The target was the acyl-coenzyme A thioesterase THEM4 from Mycobacteriales.

Target sequence: MAETLRDDGVVFSELSCPRKDEGGRNVAHGGWTAGVLDELVGHTLLLRGEFAVTGTLTVVFHKPVPVEVPLIAETHVLRREGRRVFVSAELRLAETRTILASAEATMVKRPEDHFDRHDKWLAEELKRPAD

Starting binder, a nanobody numbered sequentially along its chain: QVQLVESGGGLVQPGGSLRLSCVASGFGSRDTFENWFRQAPGKEREFVAGVFSGDGRKYYADSVKGRFTVSRDDAKNTVYLQMNSLKPEDTGVYYCKRIRLSTGESLWGQGTQVTVSS

Here is the predicted structure of the unmutated complex.
């Protein structure tokens, strides 16, 4: 799998959907497609030395994503607003560059104690009486 | 003491090779992204290469792909950057960075100078 950060700031990946992630006949499960796009938008910030978690992810399925066929993915930063970074992603056939799926995400930069705060919140939430 | 320490920089002629090392102390490699950045004088720090400790997936800047290789040695808690076919534009200070993906905790090294000139 060849993965590159281009000089223009675009993250570029070559990948394929494995057979085990098939949903319909010869088509990637929609969850696999969404998971790949989420991972790639997160990597876009990691490659810039930033840590962020996904706040929103909107996926558009334009055409069926084939299993075991070469794909390319591209991501780039759309804009920044404080702690929020807006990122787009596209998943394409490698040979024809036909767009198969796309995503837009809001990534939220978080401090190092983010998961500690989650753990504390969850412990308190599980103690709450049911509504 | 928690730190990342780079070594292996130096002066080399165009077309030459160098191997950089980054040794971590007090910051383990479980579920980490371990990477290299570089900064030339008057320029912003830019990504060079990185590797995920979990699955070994690697990323490269387009400008170094095919010439540089990132790798890890878990037993030594060390990440390497093998730099081949070096060009003058590879000149800069090379920094390693490690981020633990489960916590977001991260650390930078102090940098090592690489100079490619005739």
């Amino acid at each position: 799998m060849a993965e590159t950060l281009r000089d223009d700031g675009v993250v570029f990946s070559e990948l394929s959907c494995p057979r085990k992630d098939e949903g319909g006949r010869n088509v990637a499960h929609g969850g696999w497609t969404a998971g790949v796009l989420d991972e790639l938008v997160g990597h876009t910030l990691l490659l810039r030395g930033e840590f962020a978690v996904t706040g929103t992810l909107t996926v558009v399925f334009h055409k069926p994503v084939p299993v075991e066929v070469p794909l390319i993915a591209e991501t780039h930063v759309l804009r920044r607003e404080g702690r929020r970074v807006f990122v787009s992603a596209e998943l394409r056939l490698a040979e024809t560059r036909t767009i198969l799926a796309s995503a837009e995400a809001t990534m939220v930069k978080r401090p190092e104690d983010h998961f500690d705060r989650h753990d504390k919140w969850l412990a308190e939430e599980l103690k709450r009486p049911a509504d | 003491q928690v730190q990342l320490v780079e070594s292996g920089g130096g002066l080399v002629q165009p077309g030459g090779s160098l191997r950089l090392s980054c040794v971590a102390s007090g910051f383990g490699s479980r579920d980490t992204f371990e990477n290299w950045f570089r900064q030339a004088p008057g320029k912003e720090r830019e990504f060079v290469a990185g590797v995920f400790s979990g699955d070994g997936r690697k990323y490269y800047a387009d400008s170094v792909k095919g010439r540089f290789t990132v790798s890890r040695d878990d037993a030594k808690n060390t990440v390497y950057l093998q730099m081949n076919s070096l060009k003058p534009e590879d000149t800069g200070v090379y920094y390693c960075k490690r981020i633990r993906l489960s916590t977001g905790e991260s650390l930078w090294g102090q940098g090592t100078q690489v100079t490619v000139s005739s």

All structures and mutational effects came from computational assessment of the interface, and none was measured in the laboratory.

## Candidate 1: F33→L and I99→L

Combining F33→L in CDR1 with I99→L in CDR3 sharply decreased predicted affinity relative to the starting design, which was retained. Binder F33 had rested on target L46 and L47, and binder I99 on target L46 and F51. The mutant could not be placed reliably on the target. Both positions remained hydrophobic, so size or shape probably mattered at one or both.

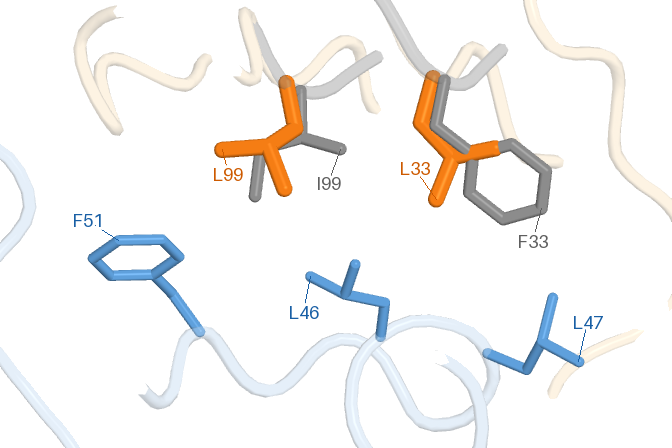
F33→L and I99→L are shown beside target L46, L47 and F51, with old side chains gray, new ones orange and target residues blue. Only one of the repeated predictions is pictured each time, with dashes for its possible hydrogen bonds; some don't hold up in repeat predictions, and the text doesn't count them.

## Candidate 2: F52→E and Y59→W

The CDR2 mutations F52→E and Y59→W produced a large increase in predicted affinity. Binder F52 had lain against target H43 and L46; the glutamate instead hydrogen-bonded to H43, despite the nearby negative charge of target E39. Binder W59 lost the tyrosine's hydrogen bonds to target E3 and H43 and its contact with V11, but still covered E3, H43 and L47.

Elsewhere, binder N35 gained a hydrogen bond to the target L46 backbone, binder I99 reached target G49, and binder R57 left target M1. The broader ring or the new polar contacts may have improved the fit, but the two mutations were not tested separately. Both were carried forward.

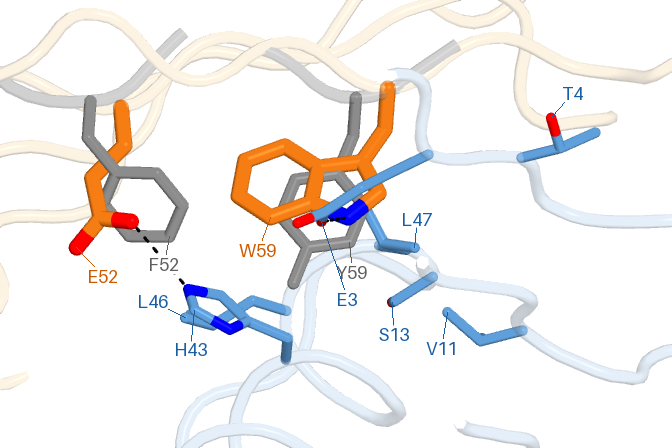
F52→E and Y59→W are shown with target E3, V11, H43, L46 and L47.

## Candidate 3: I99→R and L101→M

With I99→R and L101→M in CDR3, predicted affinity decreased, and neither was kept. Binder I99 had touched target L46, G49 and F51, whereas arginine retained only F51. Binder M101 preserved the leucine's contact with target L46, and a hydrogen bond from binder S106 replaced the packing of binder E105 against target E112. Lost nonpolar contact at position 99 was a plausible cause, although the methionine may have contributed.

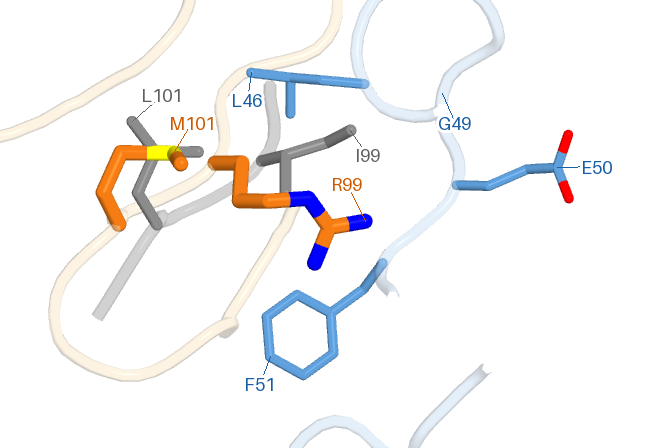
I99→R and L101→M appear beside target L46, G49, E50 and F51.

## Candidate 4: R57→Y and G104→V

Introducing R57→Y in CDR2 and G104→V in CDR3 greatly decreased predicted affinity. In the best design so far, which stayed unchanged, binder R57 formed a salt bridge with target E39, and binder G104 grazed target F51. The variant had no dependable binding geometry, leaving charge loss and crowding at the former glycine as possibilities only.

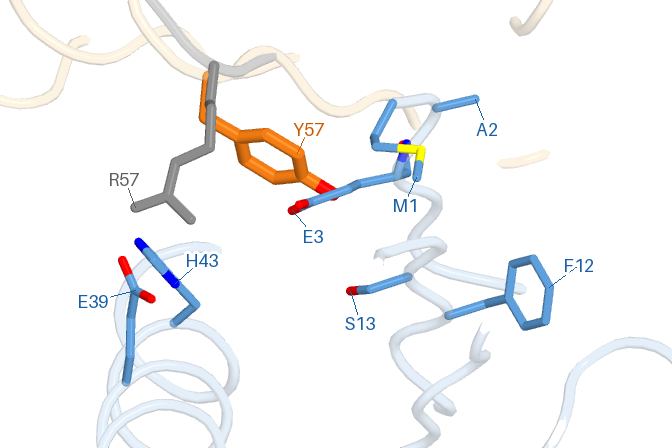
R57→Y is overlaid on the earlier design's pose, near target E3, S13, E39 and H43.

## Candidate 5: R57→Y and G104→T

Pairing R57→Y with G104→T also caused a steep decrease in predicted affinity, and the pair was dropped. No trustworthy complex emerged. Threonine is more polar than valine but similarly branched, so both candidates restricted a flexible glycine position beside target F51 while removing the charge that had paired with target E39. Either change could have been responsible.

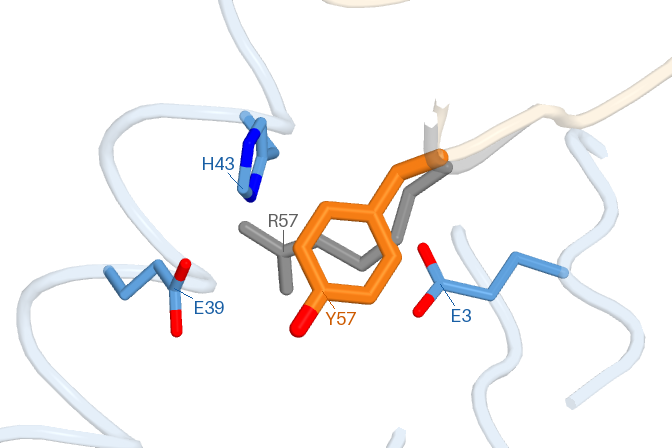
R57→Y is superimposed on the earlier design's pose with target E3, E39 and H43.

## Candidate 6: F33→V and W59→Y

When F33→V accompanied the reversion W59→Y, predicted affinity fell far below that of the best design so far. Binder F33 and W59 had both contacted target H43 and L47, with the former also reaching L46 and the latter E3. Shrinking both side chains may have left this shared surface poorly covered, although the new contacts could not be established. Neither mutation was retained.

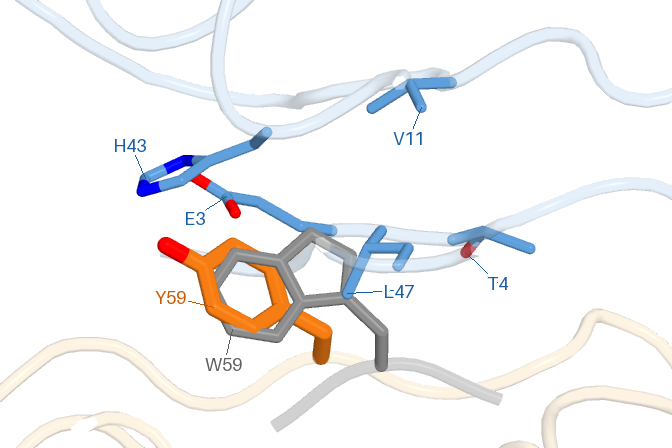
W59→Y is drawn among target E3, T4, V11, H43 and L47.

## Candidate 7: R57→Q

The single CDR2 mutation R57→Q decreased predicted affinity and was discarded. The salt bridge to target E39 disappeared, and the glutamine instead lay against target E3 and hydrogen-bonded to it. A neutral hydrogen bond apparently could not replace a positive charge in this acidic region, which also held the binder's own E52.

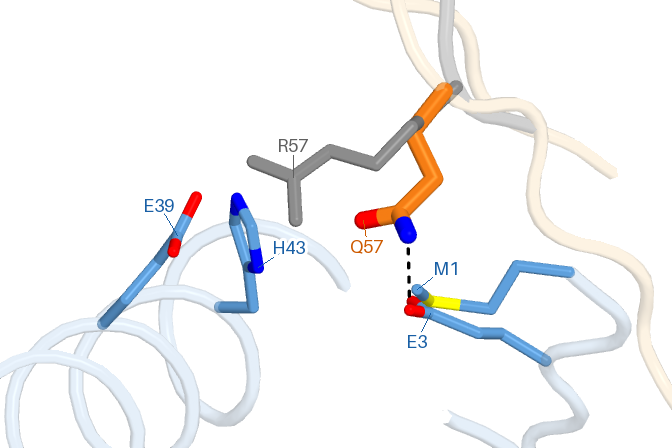
R57→Q is shown near target M1, E3, E39 and H43.

## Candidate 8: E52→Y and W59→H

Together, E52→Y and W59→H in CDR2 led to a large decrease in predicted affinity. Binder Y52 lost the glutamate's hydrogen bond to target H43 and found no lasting partner. Binder H59 touched target E3 and L47 and hydrogen-bonded to E3, but it too lost H43. Binder R57 regained target M1, while binder E105 left target E112. The withdrawal of two side chains from target H43 probably outweighed any relief of charge repulsion, and the pair was not kept.

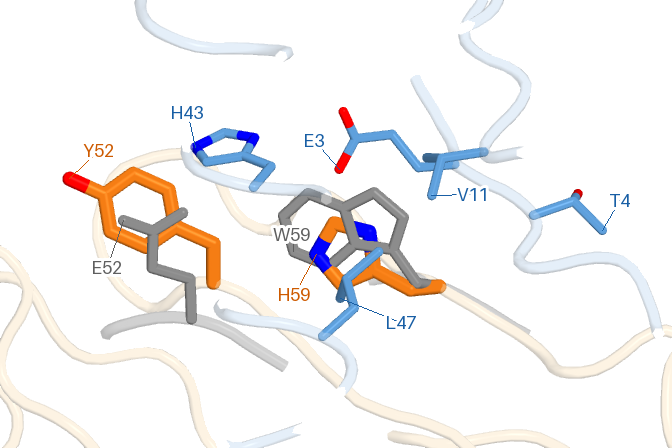
E52→Y and W59→H appear with target E3, V11, H43 and L47.

## Candidate 9: W59→H and T103→Y

The combination of W59→H with T103→Y in CDR3 strongly decreased predicted affinity and was set aside. Binder W59 had spanned target E3, H43 and L47, whereas binder T103 had only brushed target F51, E112 and F115. The mutant's placement was uncertain. Both candidates carrying H59 had fared poorly, suggesting that its ring was too small, though neither isolated that mutation.

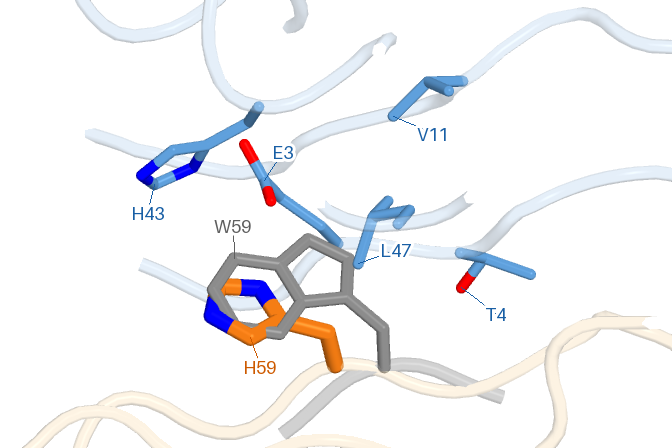
W59→H is pictured beside target E3, T4, V11, H43 and L47.

## Candidate 10: N35→E and S102→P

After N35→E in CDR1 and S102→P in CDR3, predicted affinity decreased markedly, so the best design so far stood. Binder N35 had hydrogen-bonded to the target L46 backbone, and binder S102 had lightly touched target F115. No reliable arrangement was found for the variant. Glutamate cannot donate a hydrogen bond as asparagine does, and proline constrains a loop, so either could have disturbed recognition.

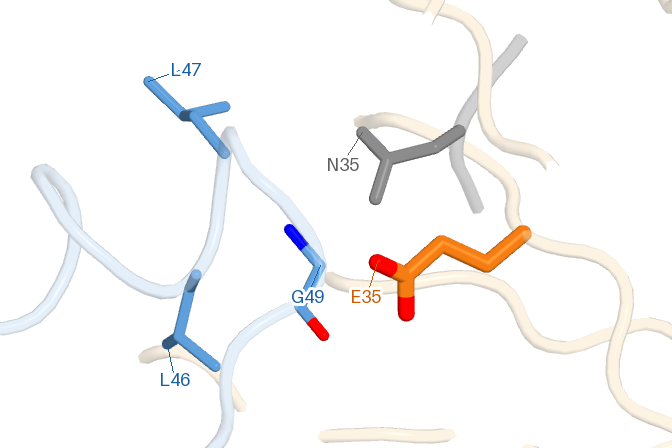
N35→E is shown next to target L46, L47 and G49.

## Candidate 11: L101→I and G104→R

The CDR3 mutations L101→I and G104→R brought a severe decrease in predicted affinity and went no further. Binder L101 had leaned on target L46, with binder G104 at the edge of target F51. As with the other replacements of this glycine, the binding mode was unresolved. The loop may have needed glycine's small size or flexibility, but a second mutation was present each time.

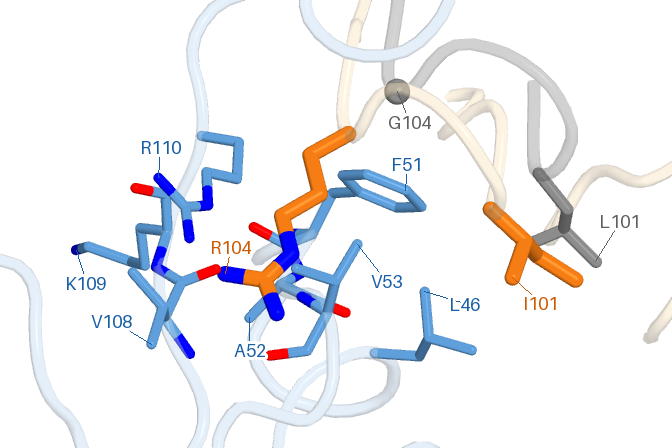
L101→I and G104→R are laid onto the earlier design's pose, with target L46, F51, V53 and R110.

## Candidate 12: F33→W and T103→D

With F33→W in CDR1 and T103→D in CDR3, predicted affinity increased, and both joined the best design so far. Binder W33 met the same target residues as the phenylalanine, H43, L46 and L47, possibly covering them more fully. Binder D103 settled against target F115, which threonine had only skimmed. The increase came despite the loss of a backbone hydrogen bond between binder D62 and target L5, and of contact between binder E105 and target E112. It could not be assigned to either mutation alone.

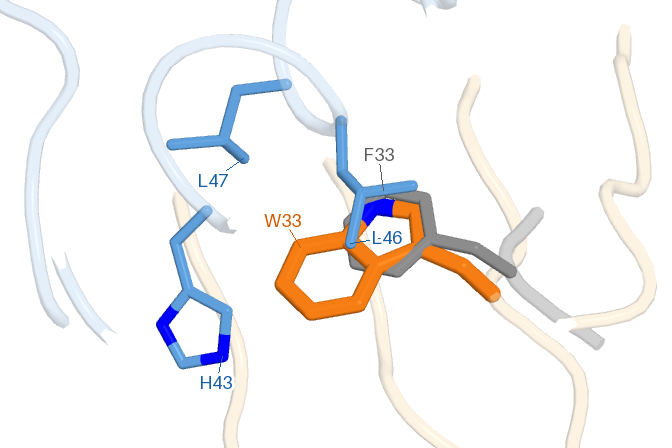
F33→W is drawn with target H43, L46 and L47.

## Candidate 13: E52→F and K58→I

The reversion E52→F, made alongside K58→I in CDR2, decreased predicted affinity substantially and was not adopted. Binder E52 had sat near the like-charged target E39, and binder K58 had made marginal contact with target E3. These contacts did not explain the result, and the variant gave no credible pose. Phenylalanine had been accommodated in the starting design, so its new surroundings or the loss of the lysine may have mattered.

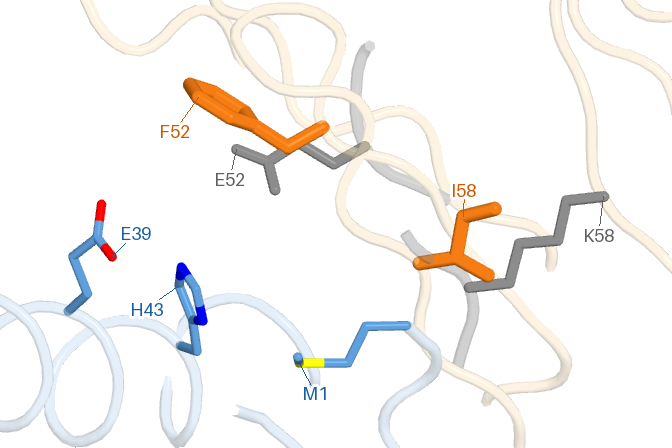
E52→F and K58→I appear near target M1, E39 and H43.

## Candidate 14: D103→E

On its own, D103→E in CDR3 caused a large decrease in predicted affinity, and aspartate stayed. Packing against target F115 gave way to glancing contact with E112 and F115. Distant contacts also shifted: binder D62 moved from target D7 to T4, binder K65 left target A2, binder R57 gained a salt bridge to target E39, and binder K97 packed against target G49. Because charge was conserved, the extra methylene group presumably fitted poorly and altered how the binder sat.

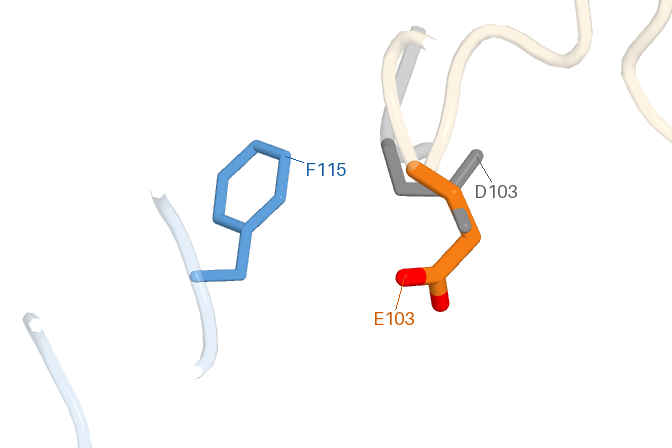
D103→E is shown beside target F115.

## Candidate 15: R57→K

The CDR2 mutation R57→K increased predicted affinity and was kept. In the best design so far, binder R57 had formed its salt bridge with target E3. Lysine preserved that bridge, added packing against E3 and hydrogen-bonded to the target E14 backbone. Taken with the glutamine result, this suggested that the site favored a positive charge and that lysine's compact tip fitted it better.

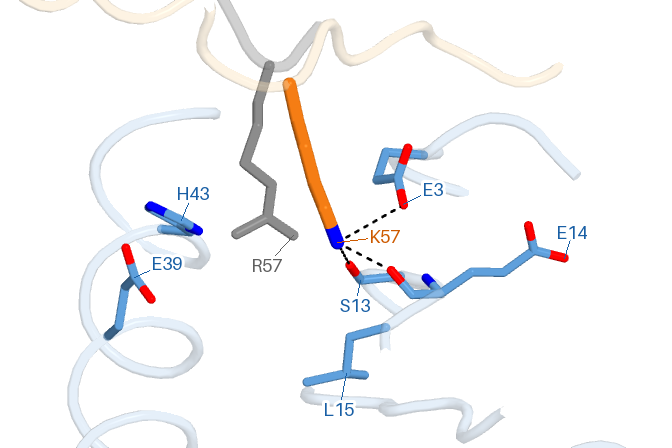
R57→K is pictured among target E3, S13, E14, E39 and H43.

## What the predictions favored

The best design overall was candidate 15, which carried F33→W, F52→E, R57→K, Y59→W and T103→D. Its interface was modelled with confidence, and its predicted affinity was far above that of the starting design.

Final sequence: QVQLVESGGGLVQPGGSLRLSCVASGFGSRDTWENWFRQAPGKEREFVAGVESGDGKKWYADSVKGRFTVSRDDAKNTVYLQMNSLKPEDTGVYYCKRIRLSDGESLWGQGTQVTVSS

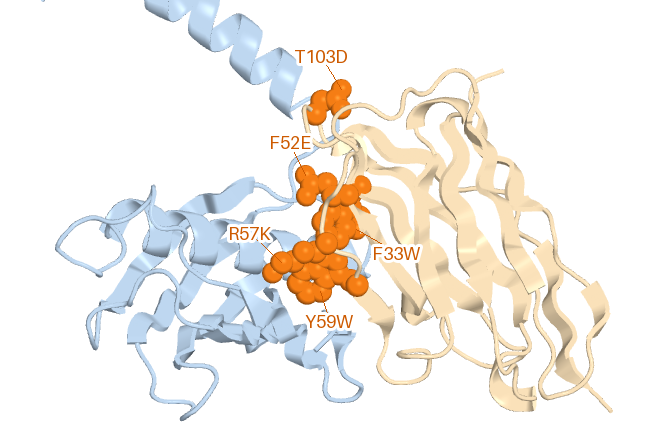
The whole final complex is shown with the target pale blue, the binder pale orange and side chains that differ from the start as orange spheres.

The predictions favored broad nonpolar coverage of the target helix bearing H43, L46 and L47. Large aromatic side chains at binder positions 33 and 59 supplied it, with aliphatic I99 and L101 against target L46 and framework F37 and F47 against target R48 and L47, respectively. Binder N35, Y60 and K97 added hydrogen bonds to the target backbone.

Around this core, the clearest preferences were for a positive side chain, ideally lysine, at binder position 57 near target E3, and for aspartate over glutamate at binder position 103, although D103 was not among the final model's main contacts. Glutamate at binder position 52 was favored together with W59, despite lying near target E39.

The predictions argued against neutralizing binder position 57 or lengthening the side chain at 103. On the weaker evidence of paired mutations, they also disfavored smaller side chains at 33 and 59, aromatic residues at 52, glutamate at 35, arginine at 99 and replacement of G104.